The surface this binder covers is built largely from one helix near the C-terminal end of the target, a YkgJ family cysteine cluster protein from Myxococcia, with an earlier helix and nearby loops beside it. The binder is a nanobody. Every structure and every ranking described here was computed; no affinity was measured, so whether any of these designs binds is unknown.

Target sequence: MTFDCQACGACCCNPRENRAEGYRDYVLVEPGARLLRRLRILDRYTVVNAQGERHLKLAGNDERCAALEGSLGKRVRCAIYRDRPAGCRKIEPGDARCLIARADYGLP

Starting nanobody sequence: QVQLVESGGGLVQAGGSLRLSCAASGSTVSRYIMGWYRQAPGKQRDFLAVILRGGTGLYADSVKGRFTISRDNAKNTAYLQMNSLKVEDTAVYYCAAFLRRGLGEDYWGQGTQVTVSS

Predicted structure:
Amino acid sequence: MTFDCQACGACCCNPRENRAEGYRDYVLVEPGARLLRRLRILDRYTVVNAQGERHLKLAGNDERCAALEGSLGKRVRCAIYRDRPAGCRKIEPGDARCLIARADYGLP
Amino acid sequence: QVQLVESGGGLVQAGGSLRLSCAASGSTVSRYIMGWYRQAPGKQRDFLAVILRGGTGLYADSVKGRFTISRDNAKNTAYLQMNSLKVEDTAVYYCAAFLRRGLGEDYWGQGTQVTVSS
Repeated sequence: MTFDCQACGACCCNPRENRAEGYRDYVLVEPGARLLRRLRILDRYTVVNAQGERHLKLAGNDERCAALEGSLGKRVRCAIYRDRPAGCRKIEPGDARCLIARADYGLP
Repeated sequence: QVQLVESGGGLVQAGGSLRLSCAASGSTVSRYIMGWYRQAPGKQRDFLAVILRGGTGLYADSVKGRFTISRDNAKNTAYLQMNSLKVEDTAVYYCAAFLRRGLGEDYWGQGTQVTVSS
């Protein structure tokens, strides 16, 4: 099966279990991440939690990554693709986290 | 922290079956999404199956219909039932546990060898 991430976007959204628990610290922005050097957009796409840990900002009722543009399951793009934290790069099309995310959002 | 130990690997004839077990200690498997992967020499690690906390199994296309993932939370163990085995299934099989929160640390077992002879 071929996976088209620009027609999906599910793994850029807070997992169902996280949403059910009110947990929003989904993707850590690790020390040394390229995004940390992009000072002009840092507050736009990240948030710092009470423990001082920086994470990608979630937005909307579906708790999608603030950098995810477009319509889930139809046409999406990441506004910060080249600067994605390591966690985003760990998810390969068709792997466990990809399939889990697609199941969470009812995508094939 | 959780420690995972796979068992049940071995030599089996093509067409045969094996059941792999993944025993957990240090934490309960009910907290985790549990998965099975394999790696043949010189190849990338392949995703096979995951089981969600609610018991739903999700499978890679290459093993759908032949492999079944399950868990027994009372025994703190996850399983992979492998049927209709092929020589191409020969690999080291790994159990993994994923925290539902964040894209943080994944936990892996040491692996168990499965060899399918023709």

Residues were numbered sequentially along each chain, not by an antibody scheme.

In the starting model, binder residues I33, V50, L52 and L58 packed on target I100, a greasy point on the C-terminal helix. L58 also reached L99 and A103, and framework F47 covered D95, A96 and L99. In CDR3, F98 lay on A96 and R97, while L103 packed among Y26, V27, G87, I91 and R97. Binder arginines R53, R100 and R101 all formed salt bridges with target E21, and binder D106 paired with target R97. This was the first working design.

The first variant carried F98I/G102N, both in CDR3. Its interaction with the target was predicted to gain strength over the working design. F98 had packed on A96 and R97; I98 packed on R97 and I100. G102 had only grazed the loop at Y23, D25 and Y26, whereas the N102 side chain hydrogen-bonded to Y23 and to the backbone of D25, and its own backbone bonded to R97. The L99 backbone also gained a bond to R97, while L58 lost I100. Asparagine's polar side chain probably suited this loop, but the mutations were not separated. Both were carried forward.

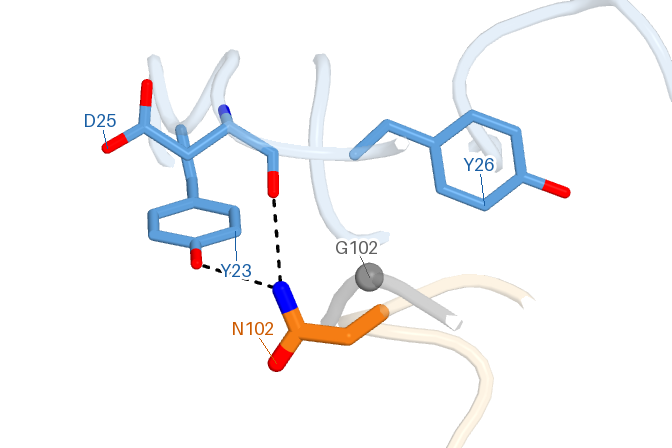
G102N, with the old side chain in gray, the new one in orange and target residues Y23, D25 and Y26 in blue. Dashes in these pictures mark polar contacts in a single prediction; some don't hold up in repeat predictions, and the text doesn't count them.

Next came L58T, in CDR2. With it, the association of this binder with the target was predicted to deteriorate. L58 had packed on L99 of the C-terminal helix; the model gave no dependable placement for T58, so its new contacts could not be read. Threonine is smaller and more polar, which probably suited this greasy patch less well. The working design kept L58.

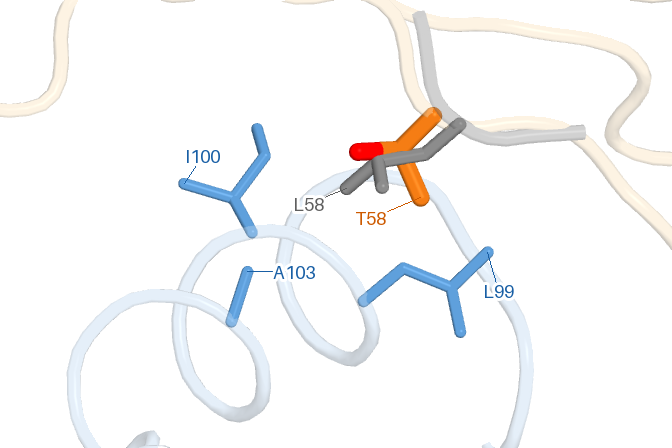
L58T, shown with target residues L99, I100 and A103.

N102L tested the newly introduced CDR3 asparagine. It yielded a binder predicted to grip the target just as firmly as the working design. The side-chain hydrogen bonds to Y23 and the D25 backbone disappeared, while the backbone bond to R97 remained. Those side-chain bonds were apparently not essential in this setting. N102 stayed.

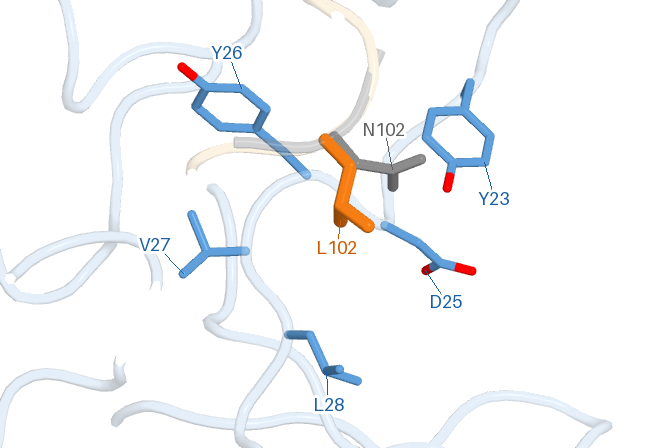
N102L, shown with target residues Y23, D25, Y26, V27 and L28.

R100H changed a CDR3 arginine that, in the current model, packed on P15 and I100 and formed salt bridges with E17 and D104. The variant was predicted to be on par with the working design. H100 kept the packing but lost the salt bridges. Histidine can carry some positive charge, which may have softened that loss near acidic residues. R100 was retained.

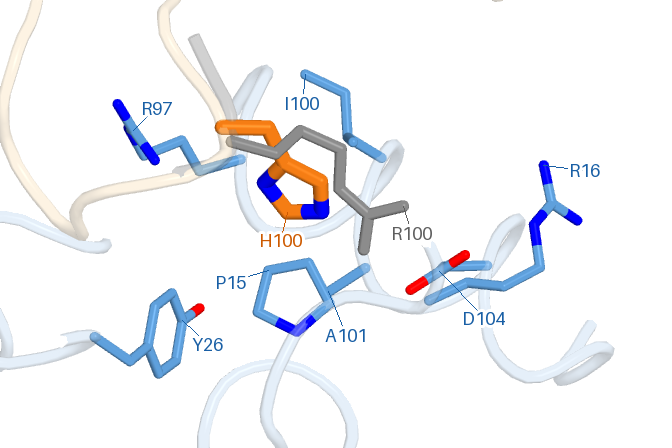
R100H, shown with target residues P15, R16, Y26, R97, I100, A101 and D104.

At the same position, R100Y was tried. With it in place, the target was predicted to be engaged worse than by the working design. Y100 also packed on P15 and I100 and also lost the salt bridges to E17 and D104. The listed contacts therefore do not separate it from histidine; tyrosine's lack of positive charge is one possible reason. R100 stayed again.

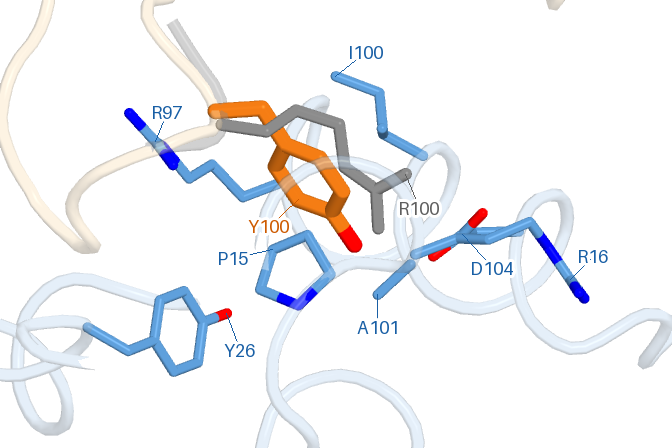
R100Y, shown with target residues P15, R16, Y26, R97, I100, A101 and D104.

L58T/E105G combined the CDR2 threonine with a change in CDR3. Next to the working design, this variant was predicted to bind the target worse. T58 this time kept packing on L99, but the backbone bond from E105 to R97 gave way to a faint touch by G105. Threonine's smaller greasy surface may again have been a handicap, as it was when tested alone; what E105G added cannot be told. Neither mutation was kept.

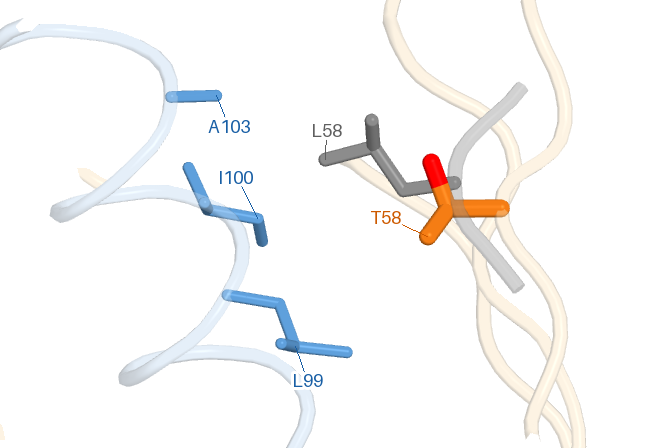
L58T in the variant that also carried E105G, shown with target residues L99, I100 and A103.

L99R placed a long, charged side chain in CDR3. The interaction made by this variant was predicted to keep the strength of the working design. Both L99 and R99 bonded to target R97 through their backbone, and neither side chain had a listed contact. That probably explains the tolerance. L99 remained.

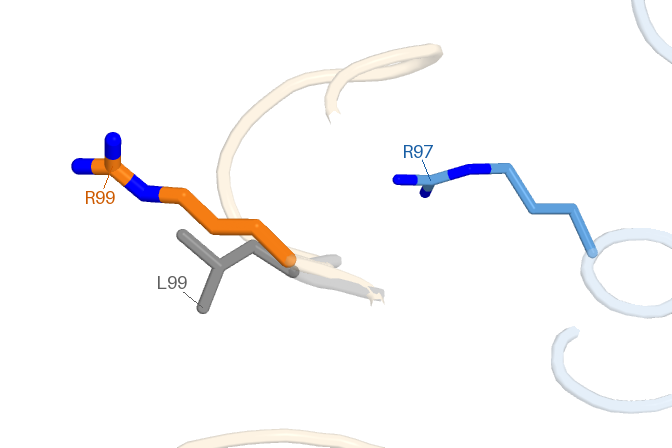
L99R, shown with target residue R97.

V50M/L103M altered one greasy residue in CDR2 and another in CDR3. With both, the association with the target was predicted to deteriorate greatly. V50 had packed on A96 and I100; L103 had packed among Y26, V27, G87, C88 and I91 and shared a backbone bond with Y26. Neither methionine had a dependable placement. Its longer, more flexible side chain may fit these packed sites poorly, but the pair leaves open which change did the harm. Both were dropped.

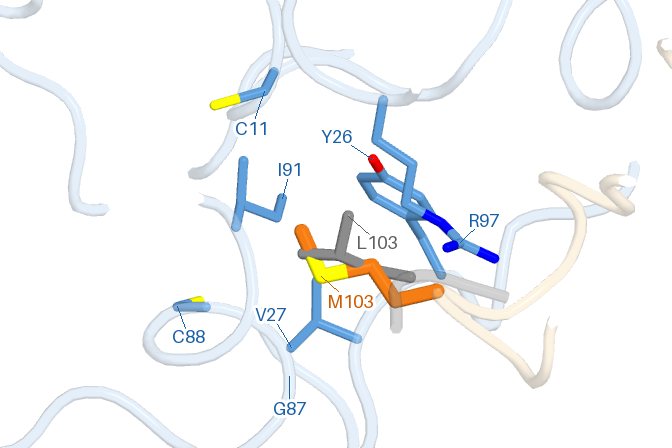
L103M, shown with target residues C11, Y26, V27, G87, C88, I91 and R97.

L99W returned to the CDR3 position where arginine had been tried. It yielded a binder predicted to grip the target just as firmly as the working design. The backbone bond to R97 survived, and the large aromatic ring brought no listed contact of its own. As with arginine, the side chain seemed to matter little here. L99 was kept.

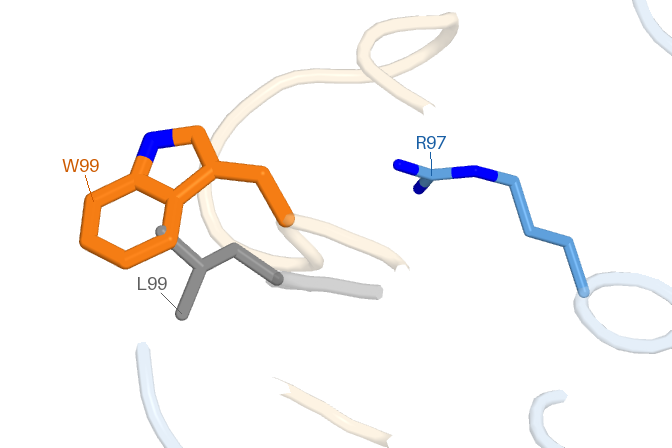
L99W, shown with target residue R97.

R53W replaced a CDR2 arginine that now only brushed E17. The variant was predicted to be on par with the working design. W53 made no lasting contact, and framework F47 lost its packing on D95. With so little contact from R53 to lose, a small effect is plausible. R53 stayed.

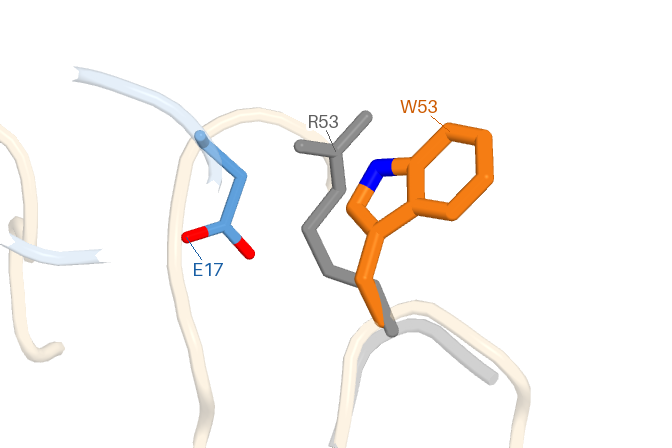
R53W, shown with target residue E17.

R101P put a rigid proline into CDR3. With it in place, the target was predicted to be engaged better than by the working design. R101 had formed a salt bridge with E21, packed on Y23 and bonded through its backbone to N18. P101 instead packed on P15, E17 and I100, with a backbone bond to R97. Around it, R100 exchanged its E17 salt bridge for one with E21 and left P15, R53 packed on E17, L58 regained I100, and L99 lost its backbone bond to R97. Proline's compact, greasy ring probably suited P15 and I100, while R100 preserved a charge pair with E21. P101 entered the working design.

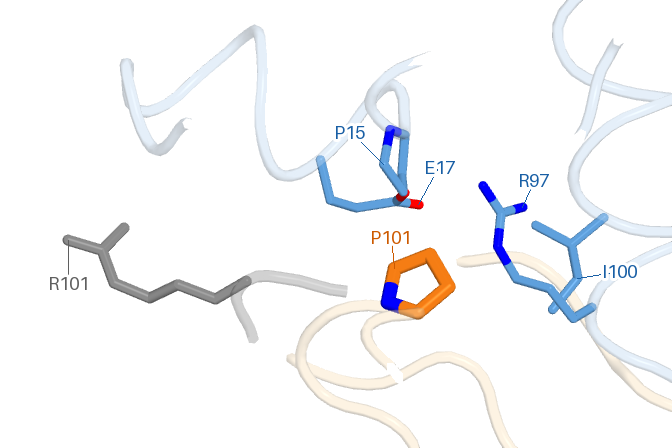
R101P, with the old binder laid onto the new pose and target residues P15, E17, R97 and I100 shown.

L58N/L99V changed CDR2 and CDR3 together. Next to the working design, this variant was predicted to bind the target far worse. L58 had packed on L99, I100 and A103, while binder L99 barely met E17. Neither replacement had a dependable placement. Asparagine's short, polar side chain probably suited the greasy helix poorly, though the share due to L99V is unknown. Both were rejected.

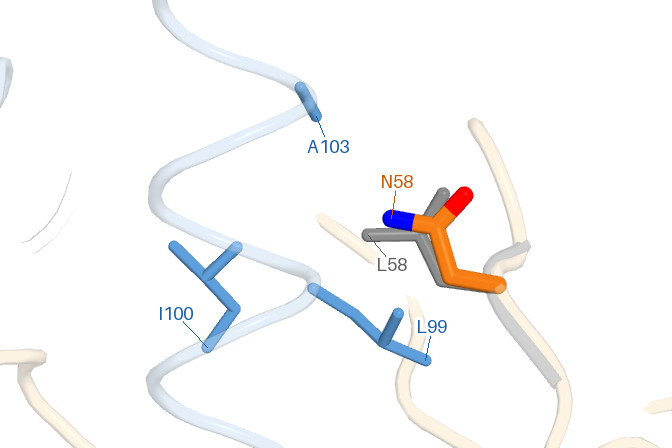
L58N, with the variant laid onto the earlier design's pose and target residues L99, I100 and A103 shown.

Y59F/N102Y came next, at the end of CDR2 and in CDR3. The interaction made by this variant was predicted to lose strength against the working design. F59 touched L99 as lightly as Y59 had. N102 had hydrogen-bonded to N18; Y102 packed on C11, P15, I91 and R97 instead, and D106 gained a salt bridge with R97. The contacts do not explain why this broader packing ranked lower. The working design was unchanged.

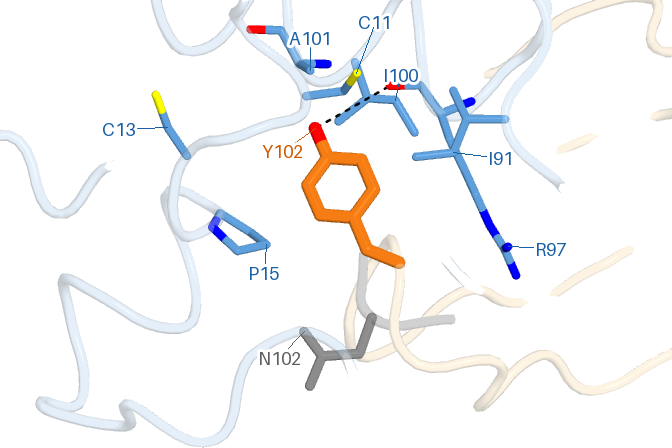
N102Y, shown with target residues C11, C13, P15, I91, R97, I100 and A101.

R100S tested the arginine in its new surroundings. With it, the association was predicted to deteriorate greatly. R100 had formed a salt bridge with E21 and packed on Y23; S100 had no dependable placement. Serine is short and uncharged, so it could not replace that charge pair, a likely reason for the drop. R100 was kept.

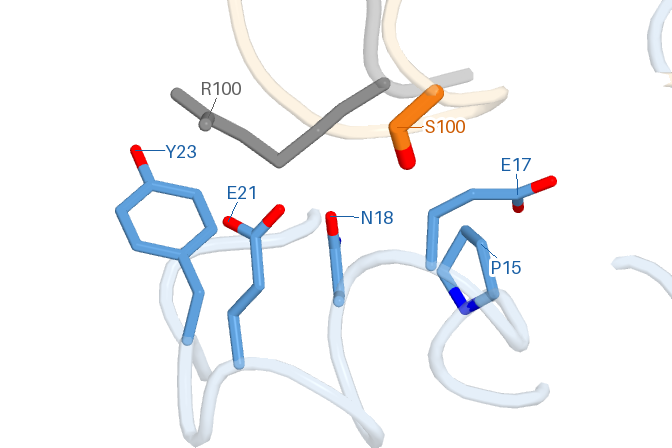
R100S, with the variant laid onto the earlier design's pose and target residues P15, E17, N18, E21 and Y23 shown.

V50S changed CDR2 where valine packed on I100. It yielded a binder predicted to grip the target far less firmly than the working design. S50 had no dependable placement. A small polar side chain probably made a poor partner for I100. V50 stayed.

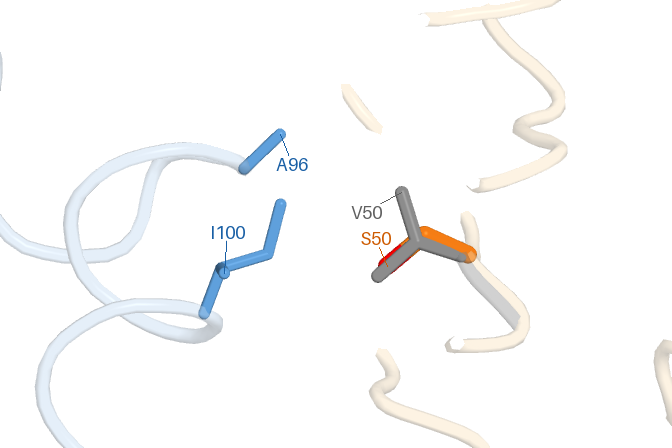
V50S, with the variant laid onto the earlier design's pose and target residues A96 and I100 shown.

G54S/L58R altered CDR2 twice. The variant was predicted to be a better binder than the working design. S54, like G54, made no lasting contact. R58 kept packing on L99 and A103, gave up I100, and gained a side-chain hydrogen bond to the backbone of L107. R100 also gained a hydrogen bond to N18. Arginine's long side chain, greasy along its length and polar at its end, may suit this edge of the helix, but the mutations were not isolated. Both were carried forward.

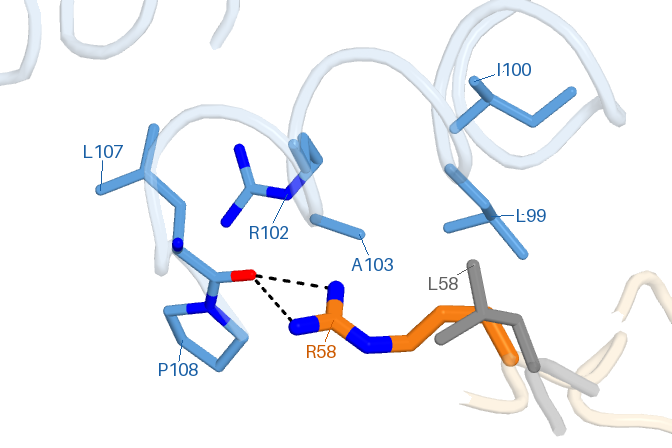
L58R, shown with target residues L99, I100, R102, A103, L107 and P108.

S54E then changed the new CDR2 serine. With it in place, the target was predicted to be engaged better than by the working design. S54 had no lasting contact; E54 barely touched R16. Opposite charges may help, but so faint a contact explains the gain only tentatively. E54 was adopted.

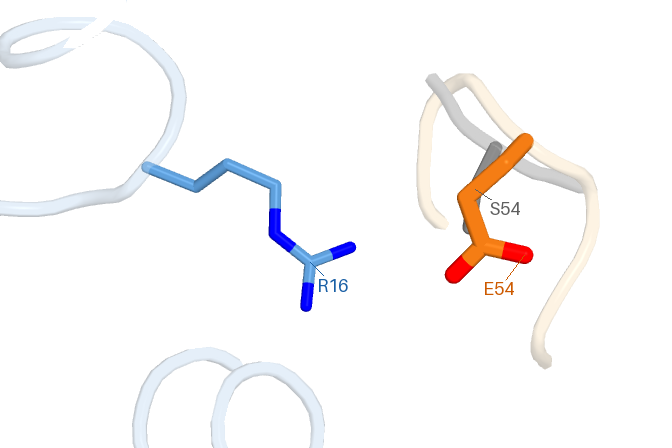
S54E, shown with target residue R16.

This last variant was the best overall, predicted to bind far better than the starting nanobody. It carried G54E, L58R, F98I, R101P and G102N.

Final nanobody sequence: QVQLVESGGGLVQAGGSLRLSCAASGSTVSRYIMGWYRQAPGKQRDFLAVILREGTGRYADSVKGRFTISRDNAKNTAYLQMNSLKVEDTAVYYCAAILRPNLGEDYWGQGTQVTVSS

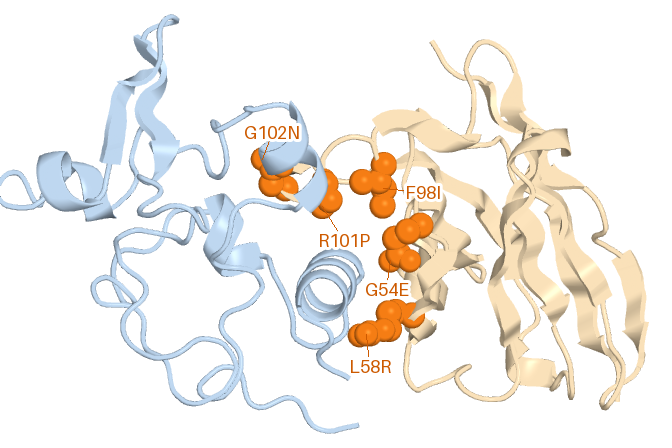
The whole final complex, with the target in pale blue, the binder in pale orange and the side chains that differ from the start as orange spheres.

For this target, the predictions favored a greasy core over I100, with V50 at its center beside I33 and L52. Serine at 50 should be avoided; methionine there is doubtful, having been tested only alongside L103M. Position 58 needs reach along L99 and A103: leucine served, and arginine ranked higher together with G54S, while threonine fell short and asparagine did so in a pair. Position 100 favored arginine, facing E21, Y23 and N18 in the final model. Histidine held its own before R101P, but tyrosine and serine did not. Proline at 101 was a clear predicted gain on its own, nestling against P15, E17 and I100.

At 102, asparagine suited the polar loop and N18, although leucine matched it in an earlier setting; tyrosine is a doubtful choice, tested only with Y59F. Glutamate at 54 was favored over serine near R16. Positions 53 and 99 tolerated large changes before R101P reshaped the interface, so they offered little leverage then. The safest course the predictions suggest is to protect the greasy contacts with I100 and the positive charge facing E21, and to avoid short polar side chains at 50, 58 and 100.